# Side-chain requirements of a minibinder for a TolC family protein

The target was a TolC family protein from a Deltaproteobacteria bacterium.

Target sequence: MILLLSALLSGPAAAAPGWTQILPLGVPQLAQGRPKPALIFGAPQLLGAAASTWAITEMREATFAGDVDRELNFRLISMGTVSFTAAFWFASVVESANHAEQAQAQAQAAMAWQSSRVELTSSVSER

Starting binder sequence: SPPVVIPLIIFIAALELEEPLMQSTLYRKYGKDSPVTLFVEDLFKKVLEYLYKLLPENPEEIVAQFAADADKDKDKDKDKDKDNN

A model of the two together, with the target as the first chain:
């Protein structure tokens, strides 16, 4: 179902709109009709966001309880998990942009090859 | 790639904003001269240096090209001066 919806959304253009490349949670790869990379980049972002939410909540509870050591531990964890999530987001942007460029180059090469074959076939037919 | 440059700048800015908060937290927990504090400070520096190397040499030129593409229809009358030069 999700795979079919992604194919329908990307059907008239094999390349998704360029602005979709900055979306989080694997959406850029889904817009390209590629569910496996979407999972590879999206799952760490989802887990990182959940871990960040948990760590911030624990940090706030430790602050209210006056537990300085626990507050500092969860503050460090939250900064690490936010950075982890952002890193996977950035990697996803780079990956989806590189894929779009490769797909465009391959489509242009295929069109050039087809044009050359039509020209050659026409030359042979004239004889 | 132009579509990657803007997210790269945003990611660098986010890390630069996080660095002083992380440093403050490490100083409170481990002290200024702790091996853990020194290691994390060095890690931030190295990651930022690597990310700065990924920026294009001419970011101002890229921004100017983007602005020029956006203003093509507005500058049709102003292109008269270009033809005289």

All structures and outcomes described here were computed, and none was measured.

## The first binder helix along the target surface from E71 to F90

The first trial, E18V+K29M, replaced two charged residues on the binder's first helix with hydrophobic ones. E18 had rested against target M79 and hydrogen-bonded to S83, while K29 had lain against target L76 and hydrogen-bonded to N73. The predicted effect was a large impairment, so the starting design remained the reference, meaning the best design so far. The variant could not be placed reliably on the target. Lost hydrogen bonds were a plausible cause, although neither swap could be blamed individually.

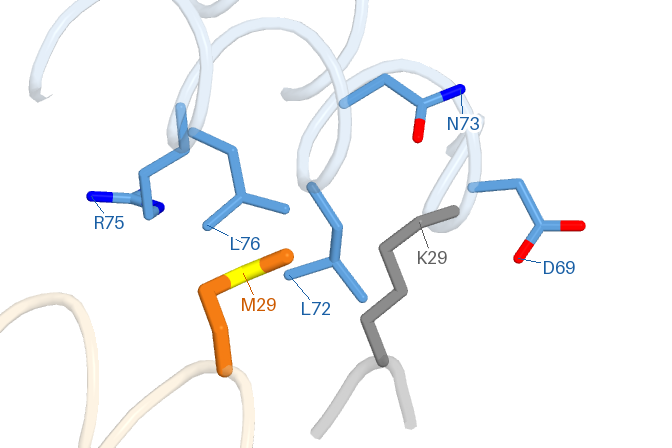
K29M overlaid on the earlier pose near target L72, N73 and L76, with the old side chain in gray, the new one in orange and target residues in blue. The close-ups each come from a single predicted structure, whose polar contacts are dashed; the discussion ignores those that don't recur across predictions.

L21F put an aromatic ring in place of a binder leucine that only grazed target M79. It yielded a binder predicted to grip the target far less firmly than the reference. No dependable binding geometry emerged. The rigid ring may have been hard to accommodate, but the leucine's faint contact did not explain so large a loss.

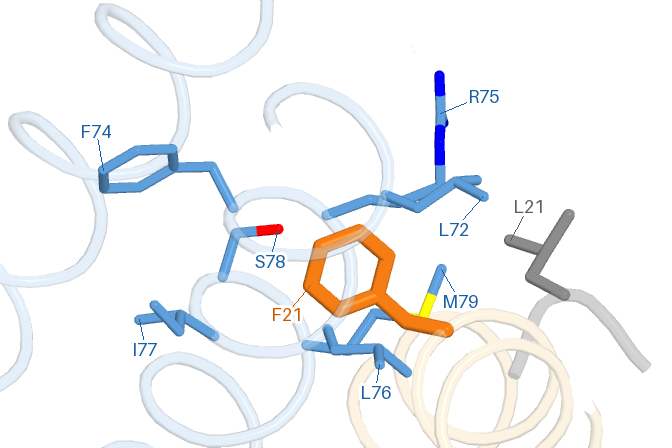
L21F overlaid on the earlier pose, with target R75, L76, S78 and M79.

The next trial, L8R, changed a leucine early in the same helix that sat against target F90. Relative to the reference, predicted affinity was lowered. The arginine's contacts were uncertain, as was the placement of the whole binder. A charged group is costly to withdraw from water, and it probably suited this hydrophobic patch less well than leucine did.

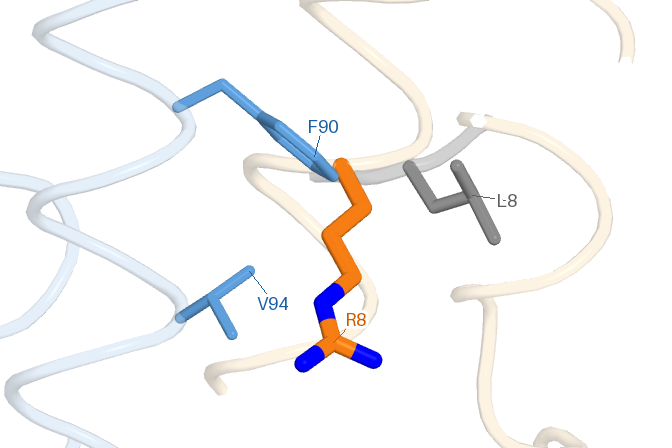
L8R beside target F90 and V94.

L15F+E18F introduced aromatic rings on successive turns of the helix, where L15 had brushed target S83 and E18 had contacted target M79 and S83. The pair was estimated to diminish binding greatly. The complex had no well-defined arrangement. Crowding between the rings and loss of the glutamate's hydrogen bond were both possible causes, which this trial could not separate.

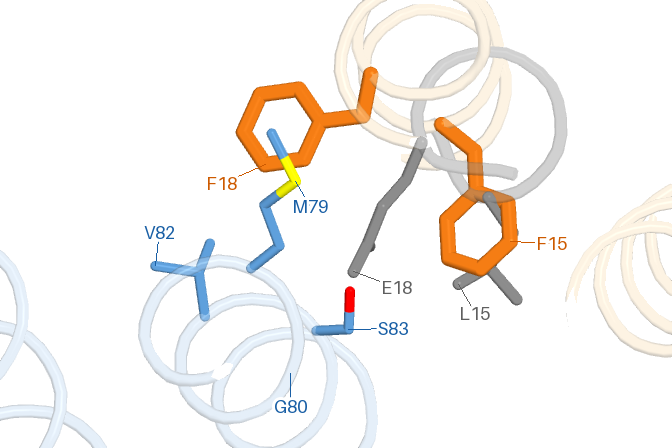
L15F+E18F with target M79, G80, V82 and S83.

L26I exchanged a binder leucine lying against target L76 for its isomer. Upon this swap, the complex was predicted to form less readily. Its structure was too uncertain for new contacts to be assigned. Isoleucine retains the size and hydrophobicity of leucine but branches closer to the backbone, which suggested that shape or helical preference mattered here.

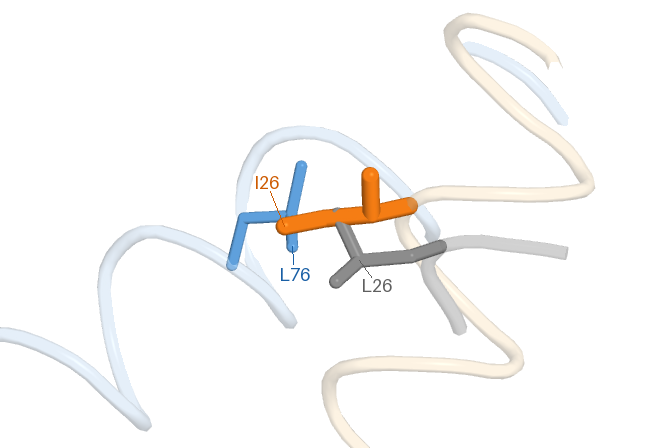
L26I next to target L76.

L15M+T25V combined a more flexible side chain at the marginal contact with target S83 and a nonpolar replacement for T25, which had leaned on target R75 and L76. With both in place, affinity was expected to decrease. The binder found no convincing position on the target. Valine resembles threonine in shape but lacks its hydroxyl, which may have been useful near the target's arginine, although the methionine could equally have been responsible.

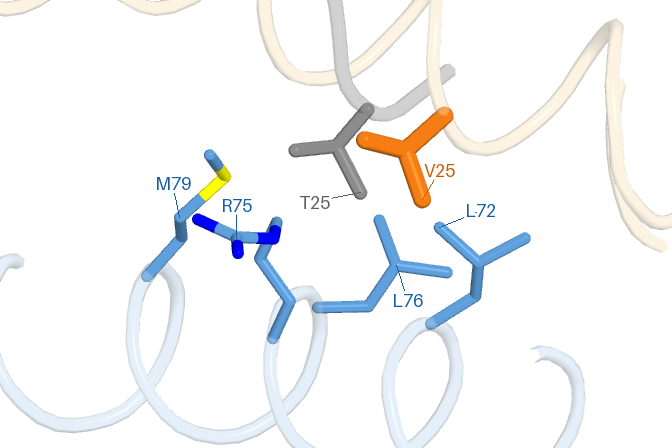
T25V among target L72, R75, L76 and M79.

L8K returned to the binder leucine that met target F90, this time with a lysine. The computed result was a large impairment. Again the bound geometry was unresolved. Together with L8R, the trial suggested that a long, positively charged side chain was a poor partner for this aromatic surface, though no contacts were available to explain why lysine fared worse.

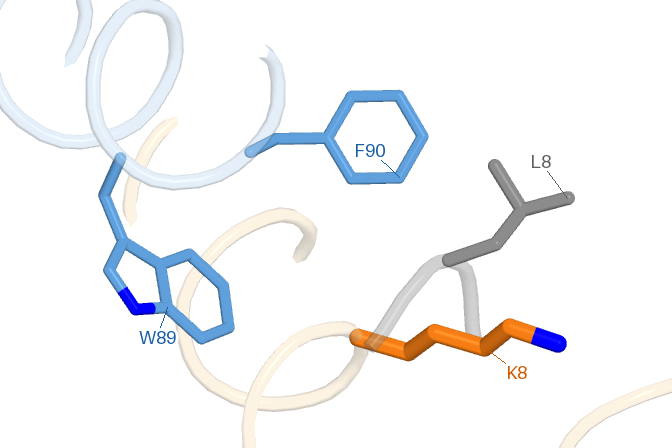
L8K overlaid on the earlier pose, with target W89 and F90.

R28K altered a binder arginine that formed a salt bridge with target E71, touched L72 and lay near the like-charged R75. The resulting binder was predicted to hold the target less firmly than the reference. The lysine's partners could not be established. Because the charge was conserved, the loss may have reflected the longer reach of arginine or its broader hydrogen-bonding group.

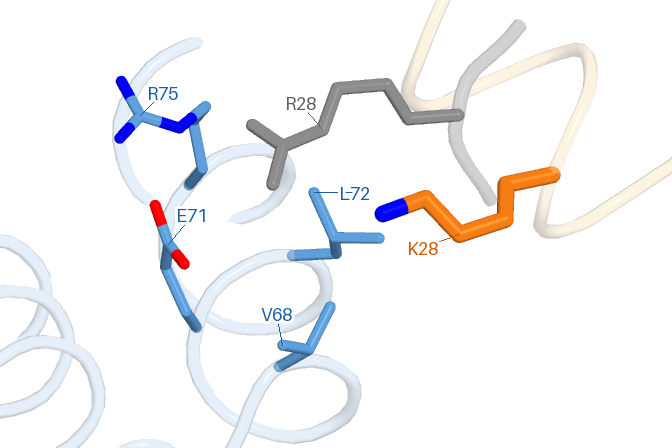
R28K overlaid on the earlier pose, with target V68, E71, L72 and R75.

## The binder's amino-terminal end and its neighbours

P3N+L21Q placed amide side chains at two lightly engaged positions: binder P3 had skimmed target Q21 and V93, and binder L21 had skimmed target M79. Modelled affinity was raised greatly, and the double variant became the reference. The new N3 hydrogen-bonded to target Q21 and to the backbone of target G18, whereas binder Q21 still only grazed target M79. These bonds may have anchored the start of the helix against a second segment of the target. Neither swap was tested alone, however, so the gain belonged to the pair.

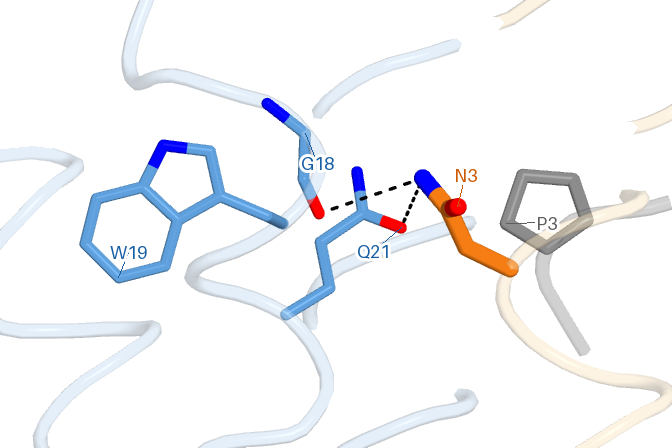
P3N with target G18, W19 and Q21.

V4Y enlarged a binder valine that nestled against target F90 and V94. The swap was estimated to boost binding and was carried forward. The tyrosine kept the contact with F90 but not V94, and the binder shifted on the target. Binder I6 now met target I22, binder F11 reached target S83, and binder E18 lay against target R75. In exchange, binder P7, L8 and F11 lost their close contacts with target I22, F90 and A87, respectively. The benefit could have come from pairing aromatic rings, from reseating the helix, or from both.

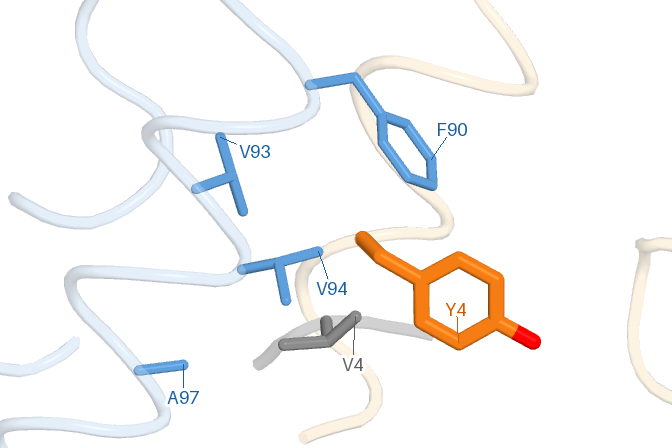
V4Y near target F90, V93, V94 and A97.

F11Y added a hydroxyl to the binder ring that covered target S83 and A86. Upon this swap, the modelled complex formed far less readily. No trustworthy placement was obtained. Small target residues allow a ring to approach the helix closely, so the hydroxyl may have lacked either room or a suitable hydrogen-bonding partner.

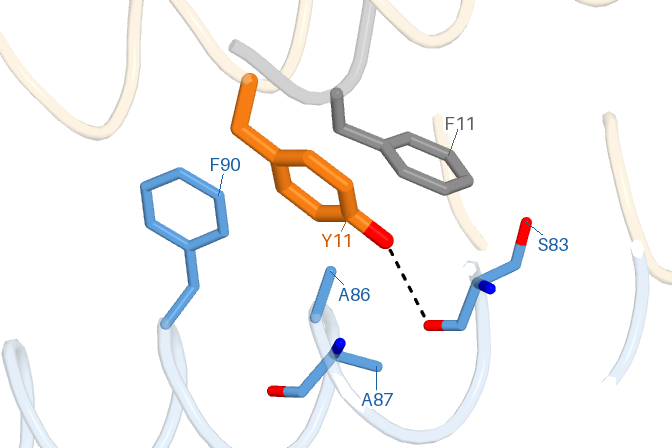
F11Y with target S83, A86, A87 and F90.

S1T added a methyl group to the binder's first residue, a loop serine that by then made only glancing contact with target Q21, A97 and E101. With threonine there, affinity was expected to fall. The new residue still brushed A97 and E101 but no longer reached target Q21. So small a change in contacts did not clearly account for the result.

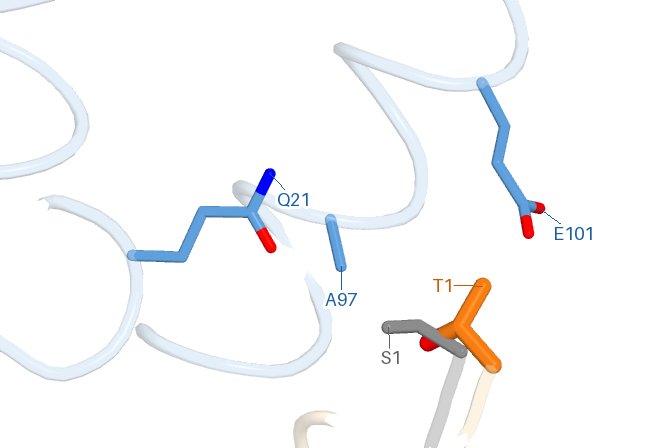
S1T near target Q21, A97 and E101.

## The middle of the interface and its margins

A14Y placed a large aromatic residue midway along the first helix, where alanine had made no lasting contact with the target. The prediction was an improvement, and this variant became the reference. The tyrosine settled against target V82, and the backbone of binder S1 gained a hydrogen bond to target E101. The ring probably bridged a gap that alanine was too short to cross, burying additional hydrophobic surface.

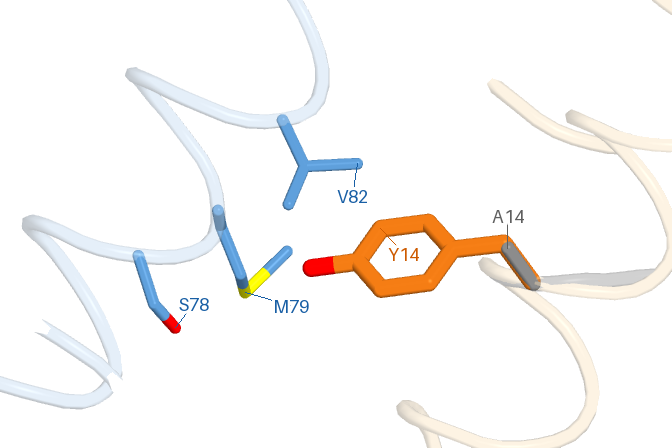
A14Y with target S78, M79 and V82.

L15Q+E18V made one central binder position polar and another hydrophobic. In the reference, L15 lightly touched target M79, while E18 lay against target M79 and R75 and formed a salt bridge with the latter. The swaps yielded a binder predicted to grip far less firmly. Q15 had no persistent partner, and V18 only skimmed target M79 and S83. The binder also moved: its F11 gained contact with target F90 and its Y14 hydrogen-bonded to target S83, but its S1 lost the bond to target E101 and its N3 lost hold of target G18 and I22. Removal of the salt bridge was a likely contributor. Every variant lacking E18 had fared much worse, although each also carried a second swap.

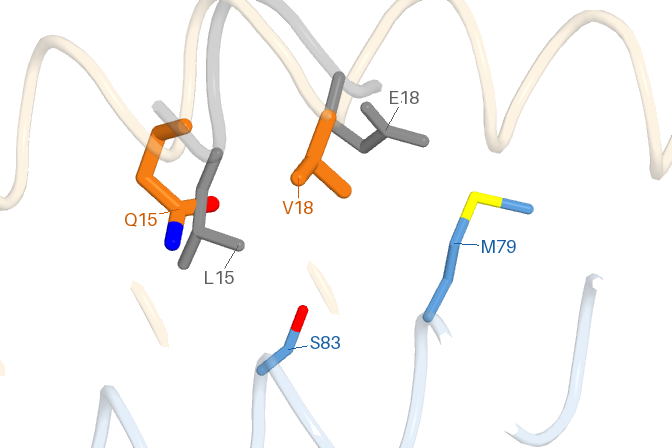
L15Q+E18V with target M79 and S83, the old binder overlaid on the new pose.

L17E introduced a negative charge in place of a binder leucine that had no stable contact with the target. Predicted affinity was neither appreciably raised nor lowered, and the reference was retained. The glutamate likewise found no partner, so the position probably lay too far outside the interface for its chemistry to matter.

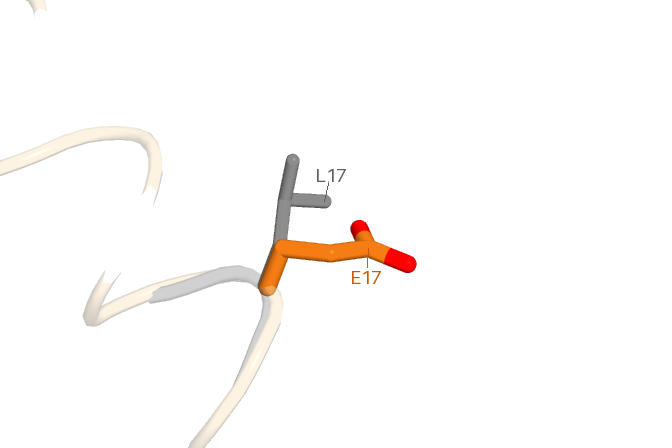
L17E, with no target residue close enough to be drawn.

L8I changed the branching of binder L8, which in the reference only brushed target F90. Binding was estimated to be essentially unchanged, and the swap was not kept. Isoleucine made fuller contact with F90, without evident benefit. Its tolerance was consistent with a preference for hydrophobic residues here, although arginine and lysine had been tried before the helix shifted.

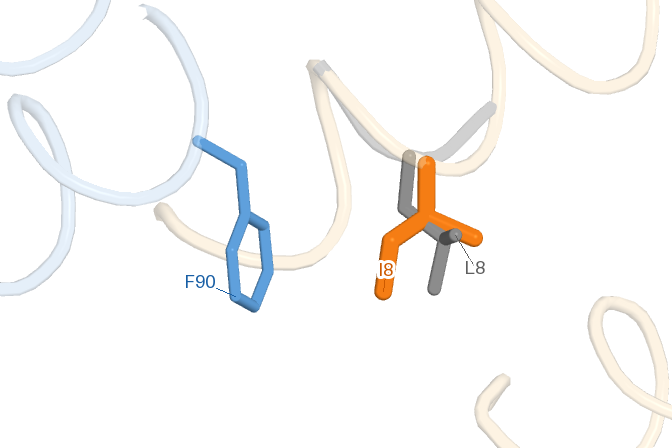
L8I beside target F90.

## The interface as a whole

The best design overall carried P3N+V4Y+A14Y+L21Q. It was predicted to bind far better than the starting design, and its interface was modelled with confidence.

Final binder sequence: SPNYVIPLIIFIAYLELEEPQMQSTLYRKYGKDSPVTLFVEDLFKKVLEYLYKLLPENPEEIVAQFAADADKDKDKDKDKDKDNN

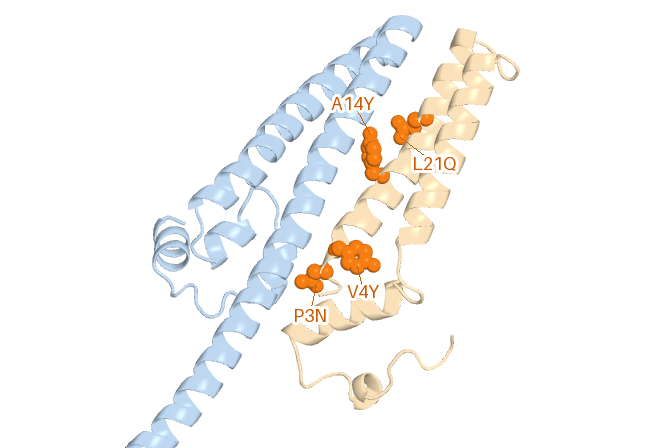
The whole final complex, with the target in pale blue, the binder in pale orange and the side chains that differ from the start as orange spheres.

The predictions favored a long binder helix with polar anchors on either side of a hydrophobic stretch. At its start, N3 supplied an amide for hydrogen bonds to target G18 and Q21, and serine was preferred to threonine at position 1. The following turns called for aromatic residues: Y4 against target F90, F11 over target S83 and A86, and Y14 against target V82. Binder I6, P7 and I10 added nonpolar contacts, supported from the other helices by F44 on target M79 and F66 on target W19 and I22, although none of these was varied.

Farther along, the favored design matched the target's charges. Binder E18, R28 and K29 formed salt bridges with target R75, E71 and D69, respectively. Binder Q21 and T25 both hydrogen-bonded to target R75, while binder M22, L26 and Y30 gathered around target L72.

The predictions argued against positive charge at binder position 8, phenylalanine at position 21, and combinations that replaced E18 with a hydrophobic residue. They also disfavored seemingly conservative swaps at established contacts, namely F11Y, L26I and R28K. They favored preserving those contacts while adding hydrogen-bonding groups or aromatic surface where a small or lightly engaged residue lay within reach of the target.